The target is 4-oxalocrotonate tautomerase, an enzyme from bacteria of the phylum Pseudomonadota. The binder is a nanobody (VHH), and its site on the enzyme consists mostly of loops.

Target sequence: MPATRIDTRRGWIGERRLAVIEAVQRALQQGLKIPDDDRCISLAEHDADAMIVPRGKGPAYSVIEIKLFSGRSTEAKRRLYAAMTDELSALGVPKHDIKIILVEIDPVNWGLRGLPASDIDLGFKIDV

Starting nanobody: ELQLVESGGGLVQAGGSLTVSCAASGDFSSYEAVGWSRQAPGKERELVAEIRLDGKTKYADTVKGRFTISRDNAKNTLYLQMNSLKPEDTAMYYCAALEIINDELGIHWGQGTQVTVSG

The two are predicted to dock like this:
């Protein structure tokens, strides 16, 4: 269920785009305990004139925005932040270059099958 | 695959109380909702109570004020406290978990525990 966007500068990833996406997926699984096949991640690489690297940050500066349903515990969030920095550090991204933003979404604001996710409950009939 | 095992059903007199439990083989915190449905003979299965990931609860109108759902995340166990039981509450009670994976819906069901209210 999380929907994740990775924004970073072009140049440092090279041919490792899928490796970066897989690292983020592993961190989501460790932090949020989602199954392996729950995958919604996109990667955007920006030209040098289209994304500012803040003062004191390096060429691998990345912003990871994760949209998810509200209700995950502070402990789950701590696990996620730690896992994200560990996984990306293994790819050479310094921890201080990683910004993580959670966007907690009330289920009414999440559309599924043309309905608010708040309308879907254990009484919802899942068939043709 | 998540396994759900209900227990605590039995025979109880009208006006009495009973707690049913559901033990899960996996972490309930991975599921968008967990809860209880019931099915009486000759009737359709109906939602009784649920807890969403954010802790919000929902109850069927027929049980509001009498039943209380709760969960113990450390034990991966879901509970339904049933008070002021009526013969109309007689049913097979099923534990359930709702998952949403890539916007696809799935419900895992337990095998059920029978609750029979006499009198």
């Amino acid at each position: 269920m999380p929907a994740t966007r990775i924004d970073t500068r072009r140049g440092w990833i090279g041919e490792r785009r899928l490796a970066v996406i897989e690292a983020v997926q592993r961190a989501l699984q460790q932090g949020l305990k989602i199954p392996d096949d729950d995958r919604c991640i996109s990667l955007a690489e920006h030209d040098a004139d289209a994304m500012i690297v803040p003062r004191g940050k390096g060429p691998a500066y990345s912003v990871i925005e994760i949209k998810l349903f509200s209700g995950r515990s502070t402990e789950a969030k701590r696990r996620l932040y730690a896992a994200m920095t560990d996984e990306l550090s293994a790819l050479g991204v310094p921890k201080h270059d990683i910004k993580i933003i959670l966007v907690e979404i009330d289920p009414v604001n999440w559309g599924l099958r043309g309905l608010p996710a708040s309308d879907i409950d254990l009484g919802f009939k899942i068939d043709v | 695959e998540l396994q759900l095992v209900e227990s605590g059903g039995g025979l109880v007199q009208a006006g009495g109380s009973l707690t049913v439990s559901c033990a899960a083989s996996g972490d309930f915190s991975s599921y968008e909702a967990v809860g209880w449905s019931r099915q009486a003979p000759g009737k359709e299965r109906e939602l009784v109570a649920e807890i969403r990931l954010d802790g919000k609860t929902k109850y069927a109108d027929t049980v509001k004020g009498r039943f209380t759902i709760s969960r113990d995340n450390a034990k991966n166990t879901l509970y339904l406290q049933m008070n002021s039981l009526k013969p109309e509450d007689t049913a097979m009670y099923y534990c359930a978990a709702l998952e949403i994976i890539n916007d696809e819906l799935g419900i895992h069901w337990g095998q059920g525990t029978q609750v029979t209210v006499s009198g």

The target's site offers hydrophobic side chains, including Phe69 on a strand and Leu112, Ile120, Leu122 and Phe124 in loops. Charges come from the loop spanning Lys33 to Arg39 and from Arg72, Asp106, Arg113, Asp121 and Lys125. Numbering runs sequentially along each chain and follows no antibody scheme.

All structures and outcomes here are computed predictions, and real binding may differ. Each mutant is made from, and compared with, the best design so far, called the incumbent.

## Mutant 1: Arg52Leu/Asn102Lys

Arg52Leu/Asn102Lys gives a large predicted loss. In the starting nanobody, Arg52 hydrogen-bonds to the backbone of target Ile120, and Asn102 to the backbone of target Asp37 and Arg39. The mutant cannot be placed reliably on the target, so its contacts are unknown. Losing those bonds may matter, but neither substitution can be blamed alone.

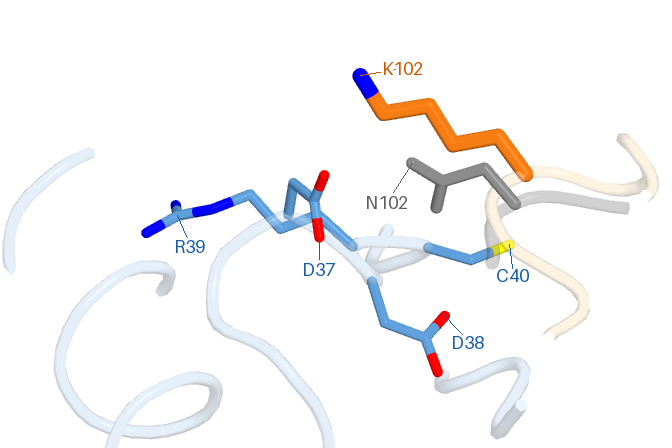
Asn102Lys, with the old side chain in gray, the new one in orange, and target Asp37, Asp38, Arg39 and Cys40 in blue. In every panel, a dashed line is a polar contact in that particular model; only those that persist from model to model count as bonds in the text.

## Mutant 2: Glu99Arg

Glu99Arg is computed to be favorable and becomes the incumbent. This CDR3 glutamate has no consistent partner, whereas arginine hydrogen-bonds to the backbone of target Lys33 and rests against target Pro35. Its long side chain ends in hydrogen-bond donors, which probably lets it engage a backbone carbonyl that glutamate cannot use.

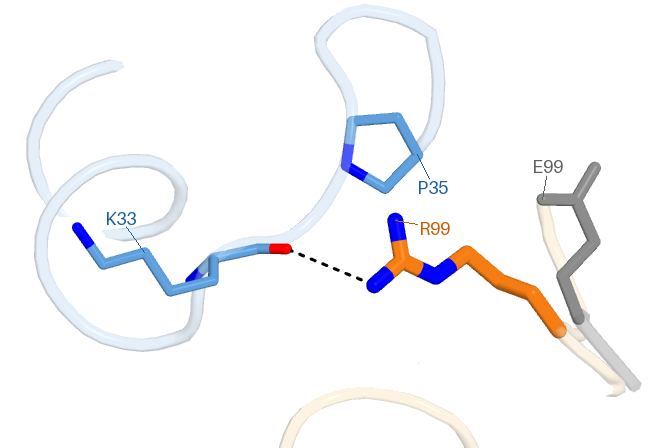
Glu99Arg with target Lys33 and Pro35.

## Mutant 3: Glu50Asp

Glu50Asp leaves the modelled interaction about as strong as before and is not kept. In CDR2, Glu50 lies close to the like charge of target Asp121 but also hydrogen-bonds to the backbone of target Leu122. The shorter aspartate loses both features while still touching Leu122, so relief from repulsion may offset the missing bond.

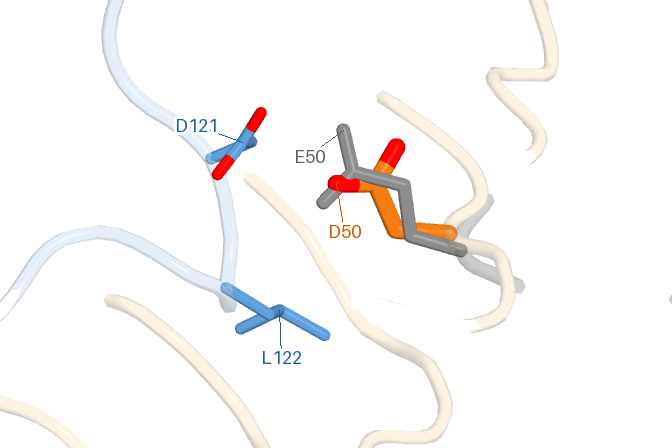
Glu50Asp beside target Asp121 and Leu122.

## Mutant 4: Glu50Phe/Glu104Trp

Glu50Phe/Glu104Trp is computed to be roughly neutral, and the incumbent stays. Binder Phe50 keeps contact with target Leu122, without the backbone bond or the nearby like charge. In CDR3, Trp104 lies against target Arg113 in place of a salt bridge. Either both exchanges matter little or their effects cancel.

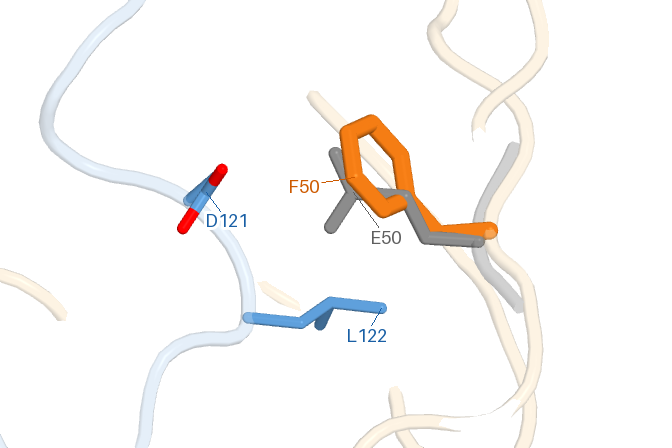
Glu50Phe beside target Asp121 and Leu122.

## Mutant 5: Arg99Ser

With Arg99Ser, the modelled interaction gets weaker. Serine has no lasting contact, giving up both the backbone bond to target Lys33 and the packing against target Pro35. Together with the earlier glutamate, this suggests that arginine contributes through its reach and its own contacts, beyond simply removing a negative charge. Arginine is retained.

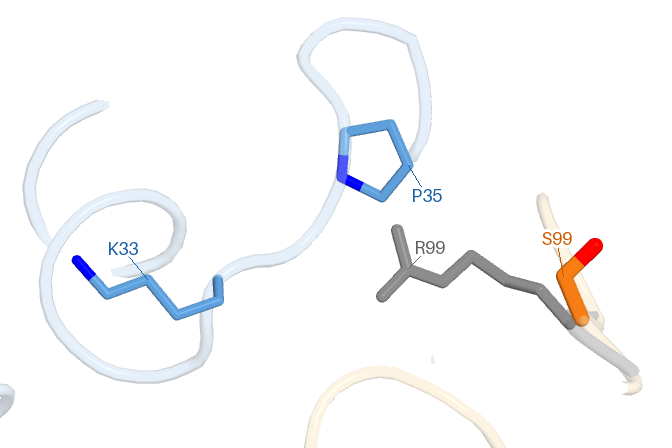
Arg99Ser with target Lys33 and Pro35.

## Mutant 6: Leu53His/Ile101Tyr

Leu53His/Ile101Tyr is predicted to destabilize the complex greatly. In CDR2, Leu53 sits against target Gly71 and Arg72; histidine leaves Arg72, touches target Phe69 and bonds to the backbone of target Ser70. In CDR3, Tyr101 keeps the isoleucine's contacts with target Asp37 and Asp38 but loses Pro35. Binder Arg99 also loses its backbone bond, so the damage could arise in either loop.

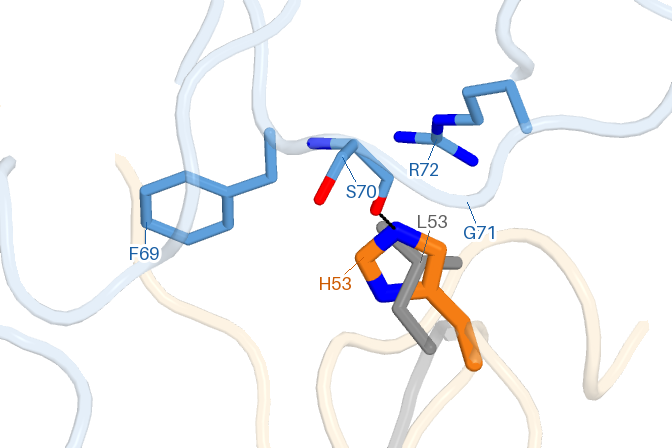
Leu53His with target Phe69, Ser70, Gly71 and Arg72.

## Mutant 7: Ile100Leu

Ile100Leu brings no clear predicted gain or loss and is set aside. Binder Ile100 touches target Met1 and Leu112, and leucine adds Phe69 and Ile120. Meanwhile, binder Leu98 loses target Ile120 and binder Leu105 loses target Phe124. A side chain of equal size seems to redistribute the hydrophobic packing without improving it.

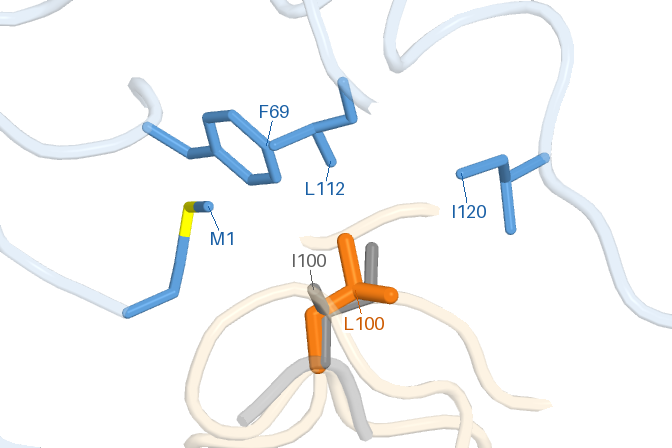
Ile100Leu among target Met1, Phe69, Leu112 and Ile120.

## Mutant 8: Leu53Trp

The modelled interface deteriorates with Leu53Trp. Like histidine, tryptophan reaches target Phe69 and the backbone of Ser70, but it leaves both Gly71 and Arg72. Both rings therefore give up target Arg72, which suggests that leucine's fit against this loop is worth more than the new hydrogen bond.

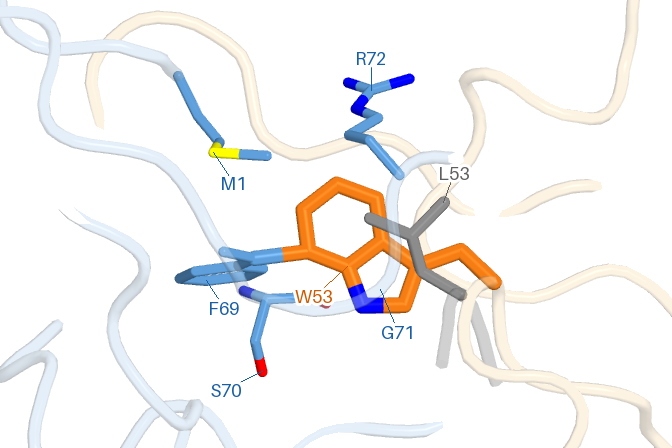
Leu53Trp with target Met1 and the stretch from Phe69 to Arg72.

## Mutant 9: Ser30Thr

Ser30Thr leaves the predicted stability essentially unchanged and is not carried forward. Either small hydroxyl side chain in CDR1 rests against target Lys33, so the extra methyl group appears to add little. Elsewhere, binder Arg99 loses its backbone bond while binder Leu105 gains contact with target Arg113.

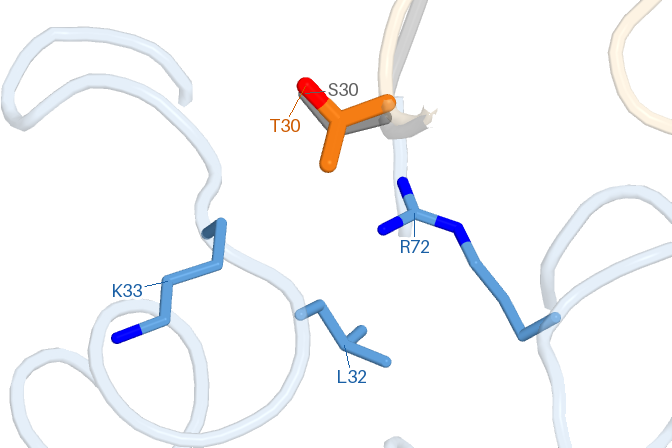
Ser30Thr near target Leu32, Lys33 and Arg72.

## Mutant 10: Ala33Leu/Gly35Tyr

Ala33Leu/Gly35Tyr is computed to be unfavorable. The small CDR1 residues only graze target Leu122, and both replacements pack against it. However, binder Glu50 loses its contact with target Asp121 and its bond to the Leu122 backbone. The added bulk may crowd this region, although the pair does not reveal which substitution is responsible.

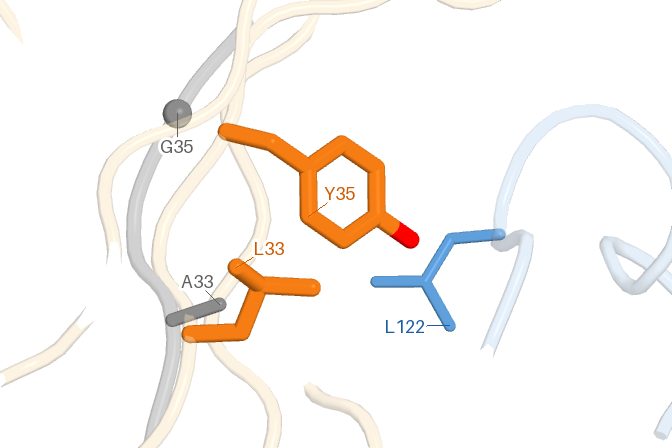
Ala33Leu/Gly35Tyr with target Leu122.

## Mutant 11: Glu104Asp

Glu104Asp makes no appreciable difference to the modelled interaction, so glutamate stays. Both acids form a salt bridge with target Arg113, and no other contact changes. The flexible arginine can presumably accommodate a partner that is one carbon shorter.

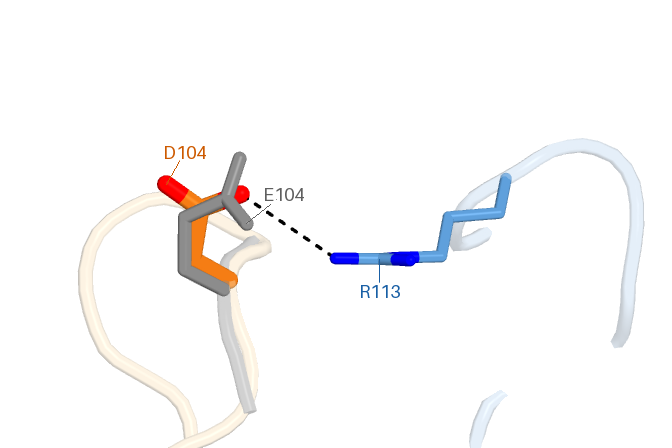
Glu104Asp with target Arg113.

## Mutant 12: Glu32Phe

The modelled interface improves with Glu32Phe, which joins Glu99Arg in the new incumbent. The CDR1 glutamate touches target Phe69; phenylalanine keeps that contact and extends to Pro107, Ala117 and Ile120. An aromatic ring probably suits this nonpolar patch better than a carboxylate, which is costly to remove from water. Binder Leu53 and Ile100 also gain contact with target Phe69.

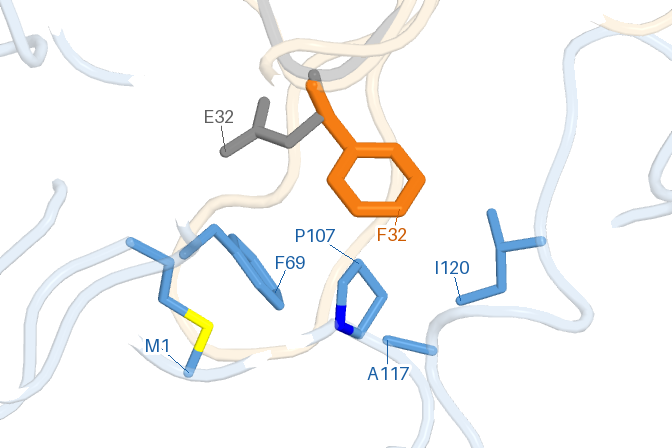
Glu32Phe among target Met1, Phe69, Pro107, Ala117 and Ile120.

## Mutant 13: Ile100Thr

Ile100Thr produces a predicted loss. Isoleucine lies against target Met1, Phe69 and Leu112, while threonine retains only Leu112. Binder Phe32 also loses target Ile120. Threonine is branched like isoleucine but smaller and polar, and since leucine is tolerated, hydrophobic bulk seems to be what this position needs.

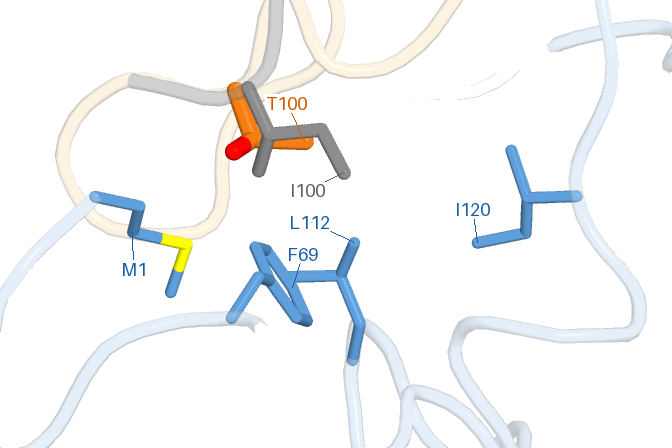
Ile100Thr among target Met1, Phe69, Leu112 and Ile120.

## Mutant 14: Asp103Lys

Asp103Lys is predicted to destabilize the complex. The CDR3 aspartate leans on target Leu112; lysine loses that contact and instead bonds through its own backbone to target Arg113. The neighboring binder Glu104 loses its salt bridge to that arginine. A positive charge may be poorly suited to a spot so near a basic target residue.

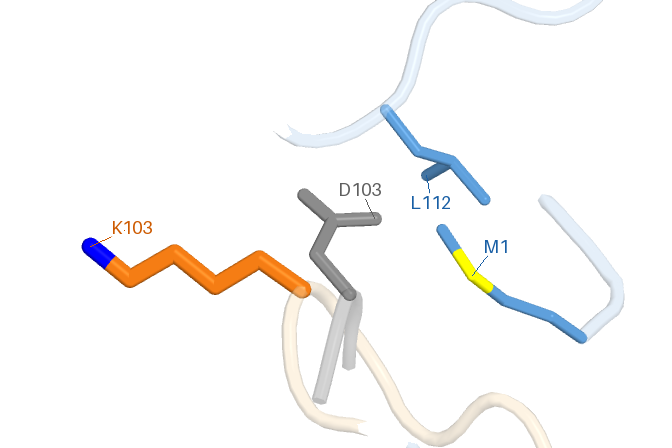
Asp103Lys near target Met1 and Leu112.

## Mutant 15: Gly35Asn/Arg52Pro

Gly35Asn/Arg52Pro is computed to be highly unfavorable, and no dependable bound arrangement emerges. In the incumbent, Gly35 only brushes target Leu122, and Arg52 scarcely reaches target Pro107 and Ser118, so lost contacts do not explain the result. Replacing glycine and introducing proline both restrict the backbone, which might disturb the nanobody's own shape.

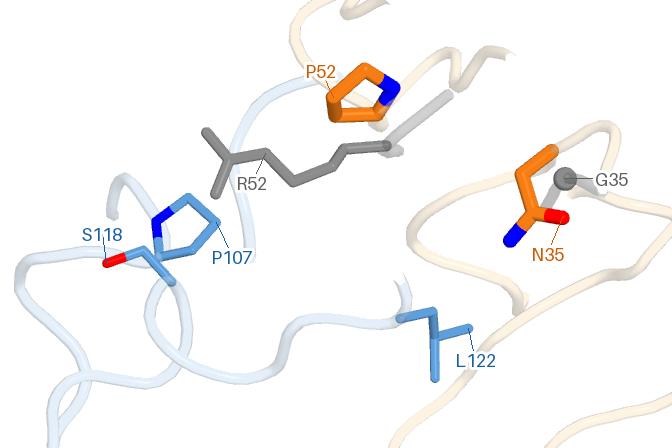
Gly35Asn/Arg52Pro with target Pro107, Ser118 and Leu122.

## Mutant 16: Ala33Ile/Ile101Arg

With Ala33Ile/Ile101Arg, the modelled interaction gets stronger, and both substitutions enter the incumbent. Where alanine hardly meets target Leu122, binder Ile33 packs along Ile120, Asp121 and Leu122. Binder Arg101 preserves the contacts with target Pro35, Asp37 and Asp38 and adds a salt bridge to Asp37. Fuller packing and charge pairing are both plausible contributors, but neither is tested alone.

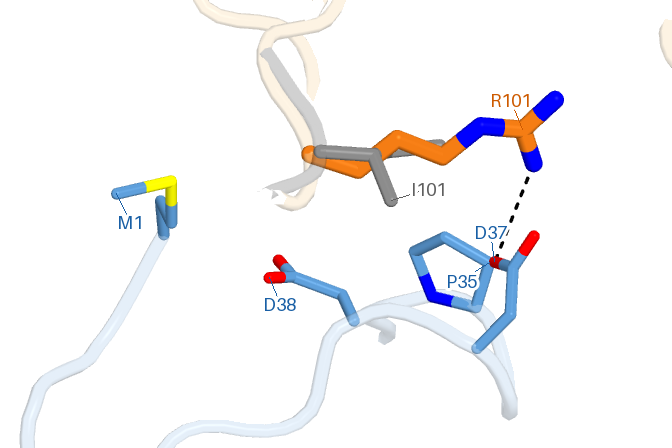
Ile101Arg with target Met1, Pro35, Asp37 and Asp38.

## Mutant 17: Ile100Ala

The modelled interface deteriorates sharply with Ile100Ala. Isoleucine contacts target Phe69 and Leu112 in this incumbent, whereas alanine touches only target Met1. A methyl group probably leaves the hydrophobic space underfilled, consistent with the predicted loss for threonine and the tolerance of leucine.

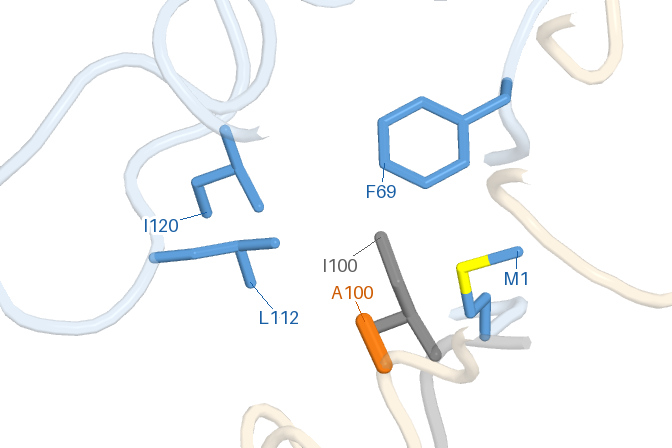
Ile100Ala among target Met1, Phe69, Leu112 and Ile120.

## Mutant 18: Leu98Phe

Leu98Phe causes a large predicted loss. This CDR3 leucine touches target Ile120 and Leu122, but phenylalanine keeps only Leu122. Binder Arg52 and Leu53 also lose their packing against target Pro107 and Gly71, respectively, and new polar contacts elsewhere do not compensate. The broad, rigid ring may fit poorly and shift the surrounding interface.

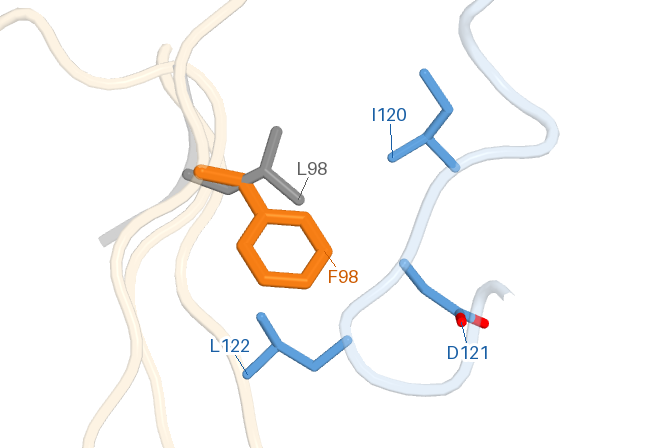
Leu98Phe with target Ile120, Asp121 and Leu122.

## The resulting design and the target's preferences

The best design overall is mutant 16, which carries Glu32Phe/Ala33Ile/Glu99Arg/Ile101Arg. It represents a large predicted gain over the start, and its interface is modelled with confidence.

Final nanobody: ELQLVESGGGLVQAGGSLTVSCAASGDFSSYFIVGWSRQAPGKERELVAEIRLDGKTKYADTVKGRFTISRDNAKNTLYLQMNSLKPEDTAMYYCAALRIRNDELGIHWGQGTQVTVSG

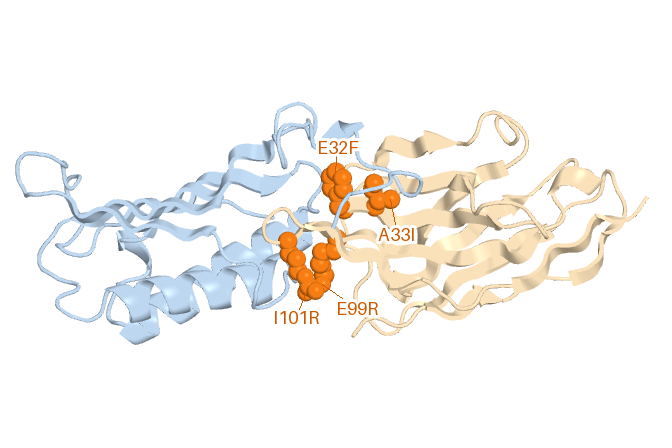
The final complex, with the target in pale blue, the binder in pale orange, and side chains that differ from the start as orange spheres.

The predictions favor a closely fitted hydrophobic center. Binder position 32 suits an aromatic ring against target Phe69, Pro107, Ala117 and Ile120. Position 100 needs the bulk of isoleucine or leucine against target Phe69 and Leu112, and position 98 prefers leucine against target Ile120 and Leu122. Binder Ile33 and Leu105 extend this packing, although Ile33 is supported only in combination with Arg101, and Leu105 is never varied.

Along the target loop from Lys33 to Arg39, the predictions favor hydrogen-bond donors and positive charge. Binder Arg99 reaches the backbone, binder Arg101 pairs with target Asp37, and binder Asn102 supplies further backbone bonds, though its contribution is never isolated. Leucine is preferred at binder position 53, against target Gly71 and Arg72. Binder positions 30, 50 and 104 tolerate the substitutions tried.

The predictions argue against small or polar residues at binder position 100, serine or glutamate at 99, aromatic rings at 53 and 98, and lysine at 103. Binder Gly35, Arg52 and Asn102 also deserve caution, since every pair that alters one of them is computed to be unfavorable.